# Mutations in a minibinder against the glycine cleavage system H protein

The target is a bacterial glycine cleavage system H protein.

Target sequence: MSMYFTKEHEWVKIDGNQATVGISAHAAHELGDITFVELPQVGKTVKQFDTLAGIESVKAASDIYAPVSGKVVAVNNKLEDAPELVNESAEEDGWICRLEVANAGDVSALMDAAAYAEYLKGLE

Starting binder sequence: SRLEALVRELLALEKEQKKVMKEFRAAIAKASGEEQARLEAEKQKVSAEFRDRMRALYSKLHALEDPDEVQREYRALKSQ

Predicted starting complex, target first:
């Protein structure tokens, strides 16, 4: 299993042809108290960086963009009941959806954890 | 206060949204085939309507107070 990040603060964990997607702990902290997550429909097909989902907080709203091309195969329905799980566990239990990966080469455009940590330092 | 009233409206909308989505999940779990697909599509439509309603409240709240003050009031009322 490999973990990558986008410049828009999405993470993706890849295991075979399955990708789990969420937002980084940094993004969750910057948004504040999350009140609503608009989950994608299972069966939706997206290309890399298409709008995948939406996330709302009392302070801000953001789109969640697809880190890789694929088809939505699962969503985290717990987030409809408890969107604050994204604040509490952004990179673990706060996952948004899972994709069946269409193009394994898409990860070449993404950052690994070390590169993302350096990217965050540059934003300060 | 107006801030308190709008935040209470937001909390009520969150509760309504959670209830409606739970009902959709229960119905979808019992359905199959074309009916399941129809319910999934309707759920997405209703979810987008809740997103729009929430965004309208955020717009009013942020016109009234800065976002950090809105968040403090939200946390205070939610903890009650």
């Amino acid at each position: 299993m490999s973990m990558y990040f986008t410049k828009e603060h999405e993470w993706v964990k890849i295991d075979g042809n399955q990708a789990t997607v969420g937002i980084s702990a940094h993004a969750a902290h910057e948004l504040g108290d999350i009140t609503f997550v608009e989950l994608p429909q299972v069966g939706k097909t997206v290309k890399q960086f298409d709008t995948l989902a939406g996330i709302e907080s009392v302070k801000a709203a953001s789109d969640i963009y697809a880190p890789v091309s694929g088809k939505v195969v699962a969503v985290n329905n717990k987030l409809e009941d408890a969107p604050e799980l994204v604040n509490e566990s952004a990179e673990e239990d706060g996952w948004i959806c899972r994709l069946e990966v269409a193009n394994a080469g898409d990860v070449s455009a993404l950052m690994d954890a070390a590169a993302y940590a350096e990217y965050l330092k540059g934003l300060e | 206060s107006r801030l308190e009233a709008l935040v209470r409206e937001l909390l009520a909308l969150e509760k309504e949204q959670k209830k409606v989505m739970k009902e959709f999940r229960a119905a979808i779990a019992k359905a199959s085939g074309e009916e399941q697909a129809r319910l999934e599509a309707e759920k997405q439509k209703v979810s987008a309507e809740f997103r729009d309603r929430m965004r309208a409240l955020y717009s009013k709240l942020h016109a009234l107070e800065d976002p950090d003050e809105v968040q403090r009031e939200y946390r205070a009322l939610k903890s009650q």

All structures and binding effects described here are inferred by computation, not observed in experiments.

## Round 1: His62 to Arg

Mutating the binder's His62 to Arg, in helix 2, lowers predicted affinity relative to the starting design, which remains the reference. Histidine hydrogen-bonds to the backbone of target Val58 and rests against Lys59. Arginine instead engages the target's Ser57 backbone and Ala60, which suggests that the longer side chain fits this loop less well.

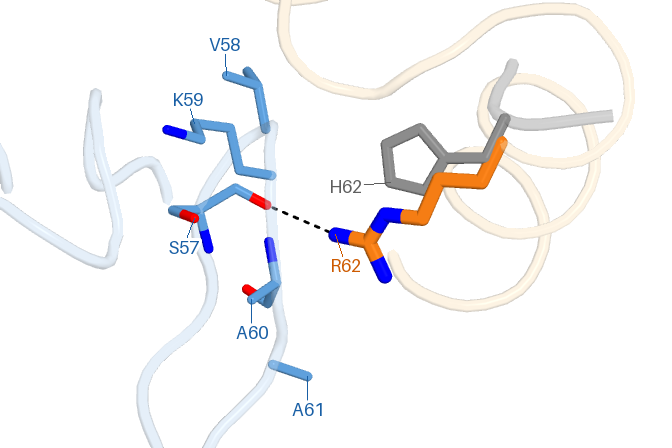
His62 to Arg, with the old side chain in gray, the new one in orange and target residues Ser57 through Ala61 in blue. Here and below, any dashes link polar atoms that lie close in one sampled model; some don't hold up in repeat predictions, and the text doesn't count them.

## Round 2: Lys18 to Arg

Lys18 to Arg, in helix 1, leaves predicted affinity about the same and is not kept. Both residues lie against target Asp81 and hydrogen-bond to its backbone. Arginine adds a salt bridge to target Glu84 without evident benefit, perhaps because water competes for both charges.

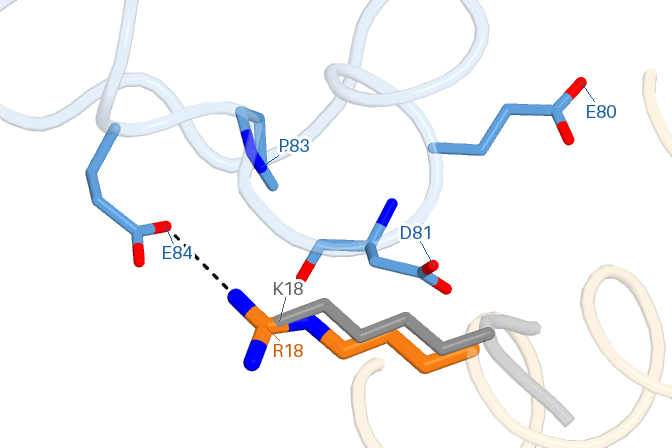
Lys18 to Arg beside target Glu80, Asp81, Pro83 and Glu84.

## Round 3: Tyr58 to Trp

With Tyr58 to Trp, in helix 2, predicted affinity decreases, so the reference stands. Tyrosine hydrogen-bonds to target Thr35 and lies along Glu56, Ser57 and Val58. Tryptophan touches only Thr35 and Val58 and makes no hydrogen bond. Its larger ring may be hard to accommodate against these strands.

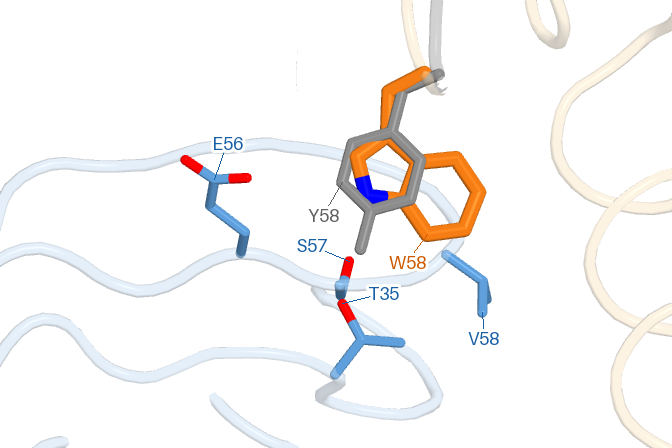
Tyr58 to Trp beside target Thr35, Glu56, Ser57 and Val58.

## Round 4: His62 to Ile

His62 to Ile, in helix 2, gives lower predicted affinity and is dropped. The isoleucine side chain cannot hydrogen-bond to the backbone of target Val58, and it makes no lasting contact with the target. A new contact between binder Arg55 and target Ala61 apparently fails to compensate.

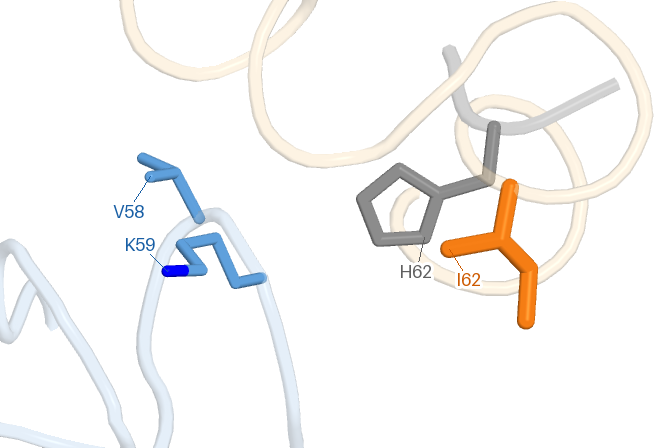
His62 to Ile with target Val58 and Lys59.

## Round 5: His62 to Asn

For His62 to Asn, predicted affinity is lower, and histidine stays. Asparagine is polar but only grazes target Val58 and Lys59, while binder Tyr58 loses its contact with Val58. Together, the substitutions at position 62 suggest that this loop favors a hydrogen-bonding group with the particular reach and shape of histidine.

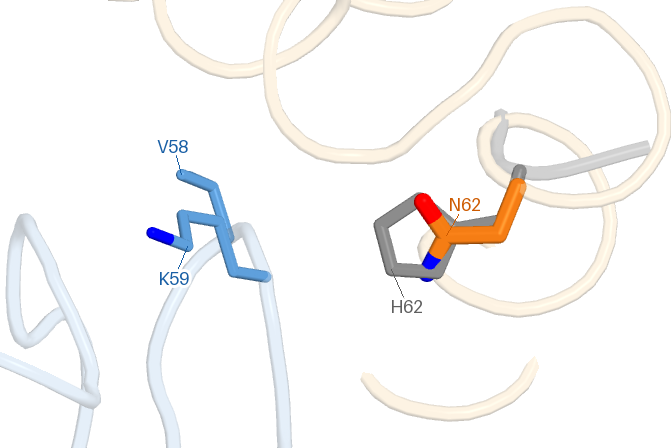
His62 to Asn with target Val58 and Lys59.

## Round 6: Lys22 to Thr

Lys22 to Thr, in helix 1, increases predicted affinity and gives a new reference. Lysine has no stable partner on the target, whereas the short threonine hydrogen-bonds to target Asp81.

Neighboring contacts also shift. Binder Lys18 gains a salt bridge to target Glu84, binder Lys43 settles against Glu80, and binder Gln44 moves its hydrogen bond from the target's Leu39 backbone to Gln41. Binder Gln17 loses its contact with target Phe36, and binder Arg25 its salt bridge to Glu80. The gain may reflect this rearrangement as well as the new bond.

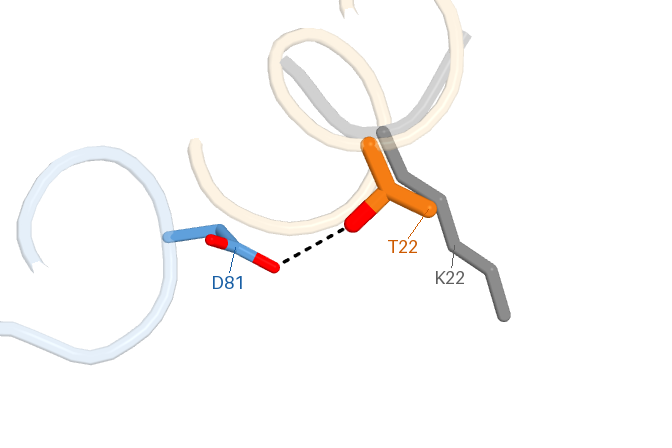
Lys22 to Thr near target Asp81, with the old binder superimposed on the new pose.

## Round 7: Arg25 to His

With Arg25 to His, in helix 1, predicted affinity is higher, and the mutation joins the reference. Arginine forms a salt bridge with target Asp81 and a hydrogen bond to the Asn77 backbone. Histidine rests against Asn77 and hydrogen-bonds to target Glu80. Even on this acidic surface, the fit of a compact polar ring seems to outweigh a full positive charge.

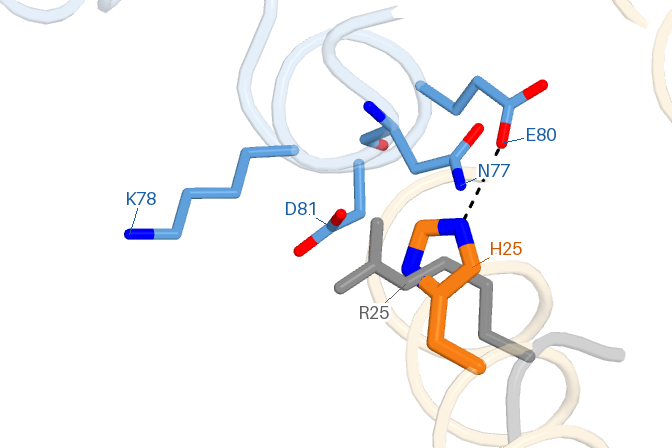
Arg25 to His beside target Asn77, Lys78, Glu80 and Asp81.

## Round 8: Lys43 to Asp

Lys43 to Asp, in helix 2, decreases predicted affinity sharply and is discarded. Lysine lies against target Glu80 and forms a salt bridge with it. Aspartate puts a negative charge near that same carboxylate, so the likely cause is attraction turning into repulsion.

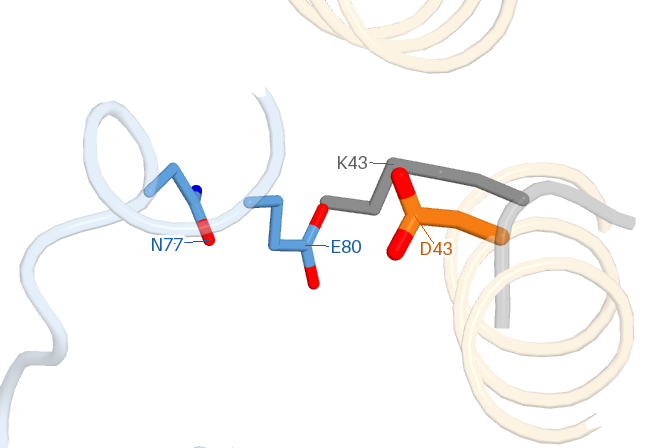
Lys43 to Asp beside target Asn77 and Glu80.

## Round 9: Asp68 to Thr and Tyr74 to Asp

When Asp68 to Thr and Tyr74 to Asp are combined in helix 3, predicted affinity is far lower, and neither is kept. Asp68 forms a salt bridge with target Lys59, and Tyr74 lies against target Asp33 and Val58. Neither replacement holds a contact, and the binder adopts a different pose. A carboxylate may be unwelcome near target Asp33, but the effects of the two mutations cannot be separated.

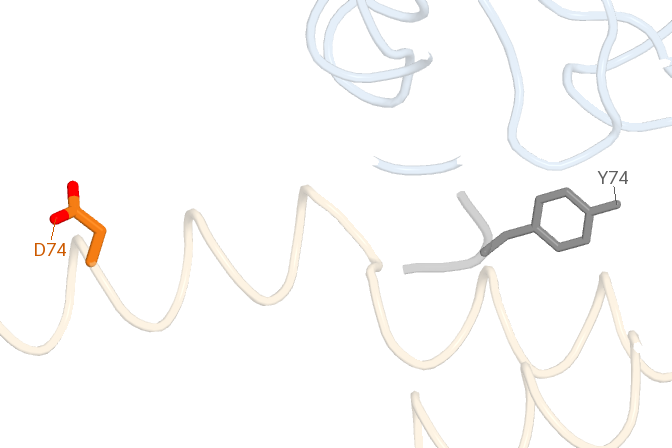
Tyr74 to Asp, with the old binder superimposed on the new pose and no target residue close enough to draw.

## Round 10: Tyr58 to Ile and Arg75 to Gln

Tyr58 to Ile in helix 2, together with Arg75 to Gln in helix 3, increases predicted affinity, and both enter the reference. Isoleucine gives up the hydrogen bond to target Thr35 and only brushes Thr35, Ser57 and Val58. Glutamine replaces arginine's salt bridge to target Asp33 with a hydrogen bond.

Target Asp33 also gains a hydrogen bond from binder Gln71 and a salt bridge from binder Lys78. Binder Met54 reaches target Thr35, while binder Arg51 loses its salt bridge to Glu56. The smaller side chains may let their neighbors settle around Asp33, though neither mutation can be credited alone.

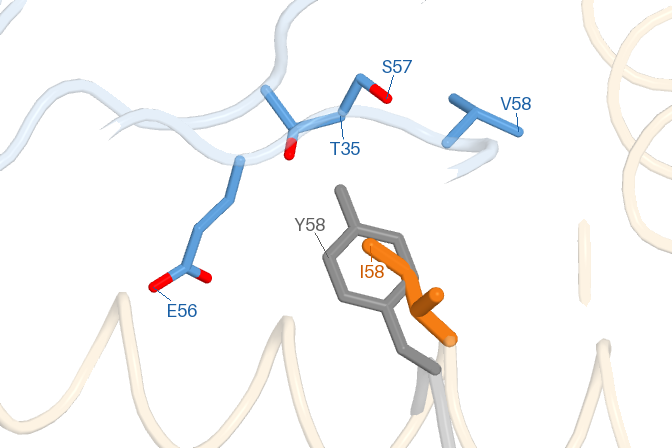
Tyr58 to Ile beside target Thr35, Glu56, Ser57 and Val58.

## Round 11: Lys60 to Gln

After Lys60 to Gln, in helix 2, predicted affinity is essentially unchanged, and the reference stands. Neither residue has a persistent target contact, consistent with a position outside the interface.

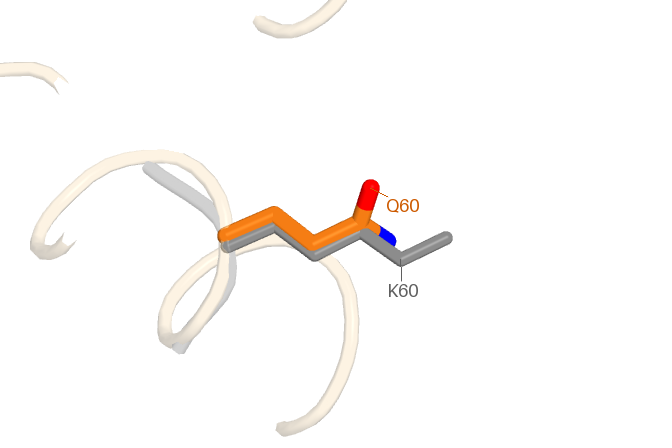
Lys60 to Gln, with no target residue close enough to draw.

## Round 12: Met21 to Arg

Met21 to Arg, in helix 1, lowers predicted affinity and is set aside. Methionine lies across target Glu80 and Asp81. Arginine contacts Asp81 and hydrogen-bonds to its backbone, while binder Lys18 loses both its hold on Asp81 and its salt bridge to Glu84. Arginine thus appears to displace a useful neighbor. New salt bridges from binder Lys43 and Arg51 to target Asp81 and Glu56, respectively, do not seem to cover the loss.

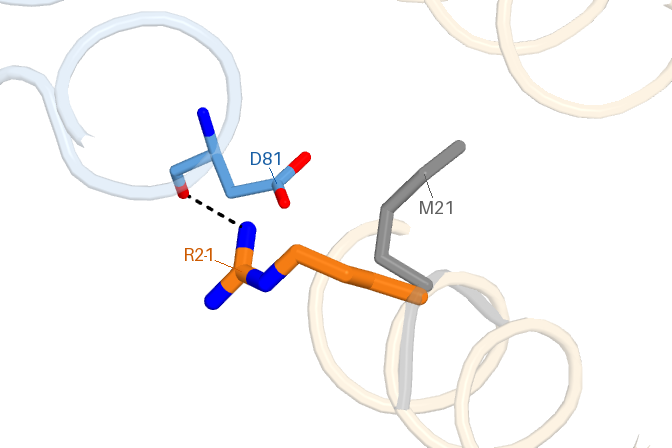
Met21 to Arg near target Asp81, with the old binder superimposed on the new pose.

## Round 13: Gln71 to Phe

With Gln71 to Phe, in helix 3, predicted affinity decreases, so glutamine stays. Both side chains touch target Gly32, Asp33 and Lys59, but only glutamine hydrogen-bonds to the backbone and side chain of Asp33. Covering these polar groups without bonding to them is probably costly. Farther away, binder His25, Lys43 and Met54 lose their packing against target Asn77, Glu80 and Phe36, respectively.

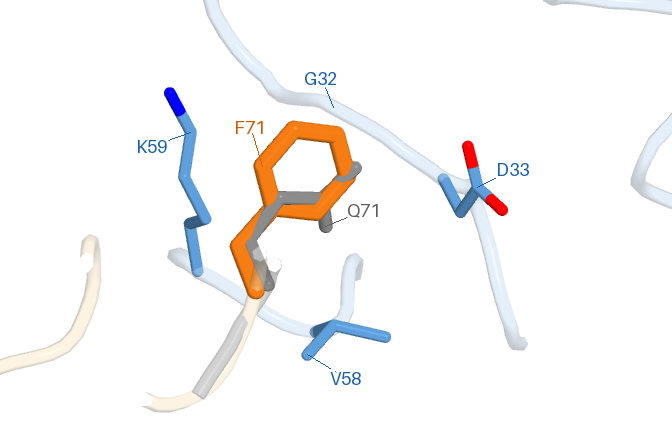
Gln71 to Phe among target Gly32, Asp33, Val58 and Lys59.

## Round 14: Glu14 to Val

Glu14 to Val, in helix 1, has little effect on predicted affinity and is not retained. Either residue merely skims target Thr35. Binder Gln17 gains a hydrogen bond to the Thr35 backbone, possibly offset by lost packing of binder Lys18 and Met54 against target Asp81 and Phe36.

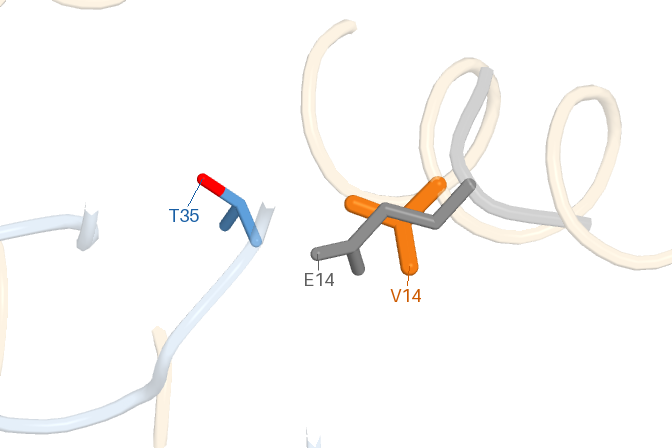
Glu14 to Val near target Thr35.

## Round 15: Glu14 to Asn

For Glu14 to Asn, predicted affinity holds level, and the reference is unchanged. Asparagine makes the same marginal contact with target Thr35. Acidic, nonpolar and neutral polar residues fare alike here, suggesting that the position contributes little.

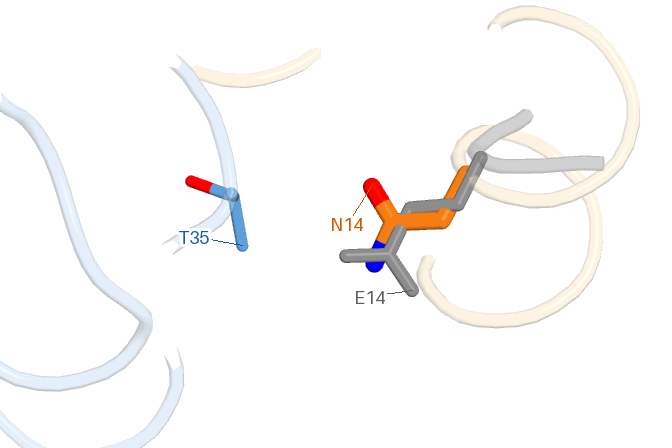
Glu14 to Asn near target Thr35.

## Round 16: Gln44 to Met

Gln44 to Met, in helix 2, yields similar predicted affinity and is not carried forward. The hydrogen bond to target Gln41 disappears, and methionine only grazes target Glu80. That bond therefore seems dispensable.

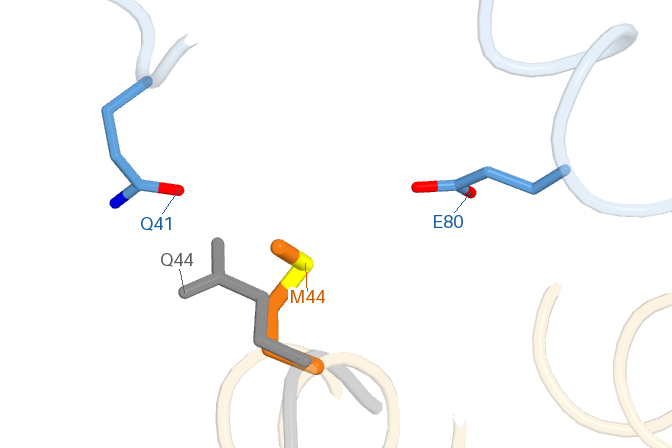
Gln44 to Met with target Gln41 and Glu80.

## Round 17: Gln17 to Asn and Lys19 to Arg

Pairing Gln17 to Asn with Lys19 to Arg, both in helix 1, leaves predicted affinity much as it is, and neither is adopted. Glutamine lightly touches target Thr35, Phe36 and Glu80, and asparagine just the last two. Position 19 has no stable contact with either side chain, so these conservative mutations probably have little to disturb.

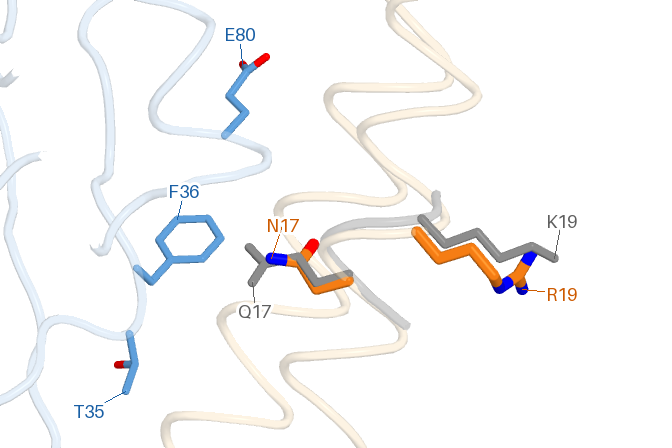
Gln17 to Asn and Lys19 to Arg, with target Thr35, Phe36 and Glu80.

## Round 18: Gln71 to Asn

With Gln71 to Asn, in helix 3, predicted affinity is about the same, and the reference keeps glutamine. The shorter amide still hydrogen-bonds to the backbone and side chain of target Asp33 and sits against Val58 and Lys59, although binder Lys78 loses its salt bridge to Asp33. The contrast with phenylalanine suggests that hydrogen bonding matters more here than exact length.

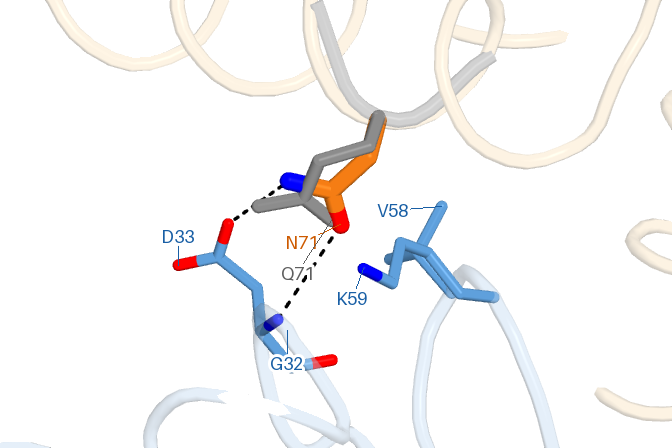
Gln71 to Asn among target Gly32, Asp33, Val58 and Lys59.

## Round 19: Lys43 to Arg and Tyr74 to Met

Lys43 to Arg in helix 2, combined with Tyr74 to Met in helix 3, gives far lower predicted affinity, and the reference stands. Arginine keeps the salt bridge to target Glu80 but not lysine's packing, and methionine, like tyrosine, touches target Asp33 and Val58.

Elsewhere, binder His25 loses a hydrogen bond to target Asp81, and binder Met54 its contact with Phe36. Target Val58 loses binder Val70 but gains Gln71. These modest changes do not readily explain so large a decrease, and neither mutation can be singled out.

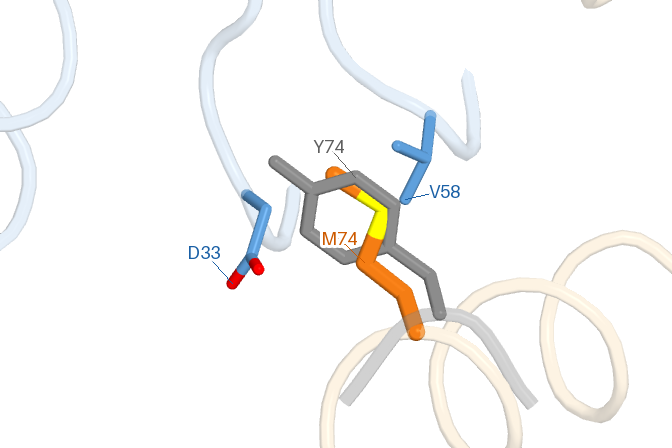
Tyr74 to Met beside target Asp33 and Val58.

## The final design

The best design is the reference from round 10, carrying Lys22 to Thr, Arg25 to His, Tyr58 to Ile and Arg75 to Gln. Its predicted affinity is far higher than that of the starting design, and its interface is modelled with confidence.

Final binder sequence: SRLEALVRELLALEKEQKKVMTEFHAAIAKASGEEQARLEAEKQKVSAEFRDRMRALISKLHALEDPDEVQREYQALKSQ

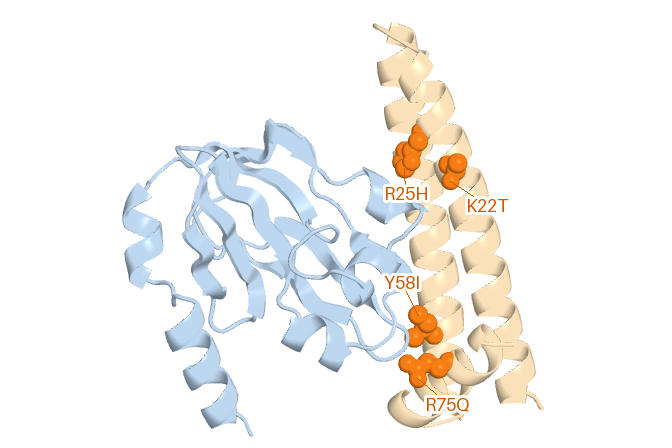
The whole final complex, with the target in pale blue, the binder in pale orange and side chains that differ from the start as orange spheres.

## What this target wants from a binder

At the target's acidic helical patch of Glu80, Asp81 and Glu84, the predictions favor positive side chains at binder positions 18 and 43, methionine at 21, and compact polar residues at 22 and 25. Binder Thr22 has no steady contact in the final model, so its benefit may be indirect.

Around target Asp33, Val58 and Lys59, they favor well-placed hydrogen bonds, from histidine at binder position 62 and an amide at 71. Glutamine at 75 and isoleucine at 58 are favored as a pair. Binder Asp68 and Tyr74 seem worth keeping, although the evidence comes only from double mutations. Binder Arg51, Met54 and Arg55 cover the target's strands in the model but remain untested, while positions 14, 17, 19, 44 and 60 tolerate the mutations tried.

The predictions disfavor a negative charge at binder position 43, tryptophan at 58, phenylalanine at 71, arginine at 21 and every tested replacement of His62. Although the target surface is acidic, they favor side chains that fit their sites and preserve neighboring contacts over simply adding positive charge.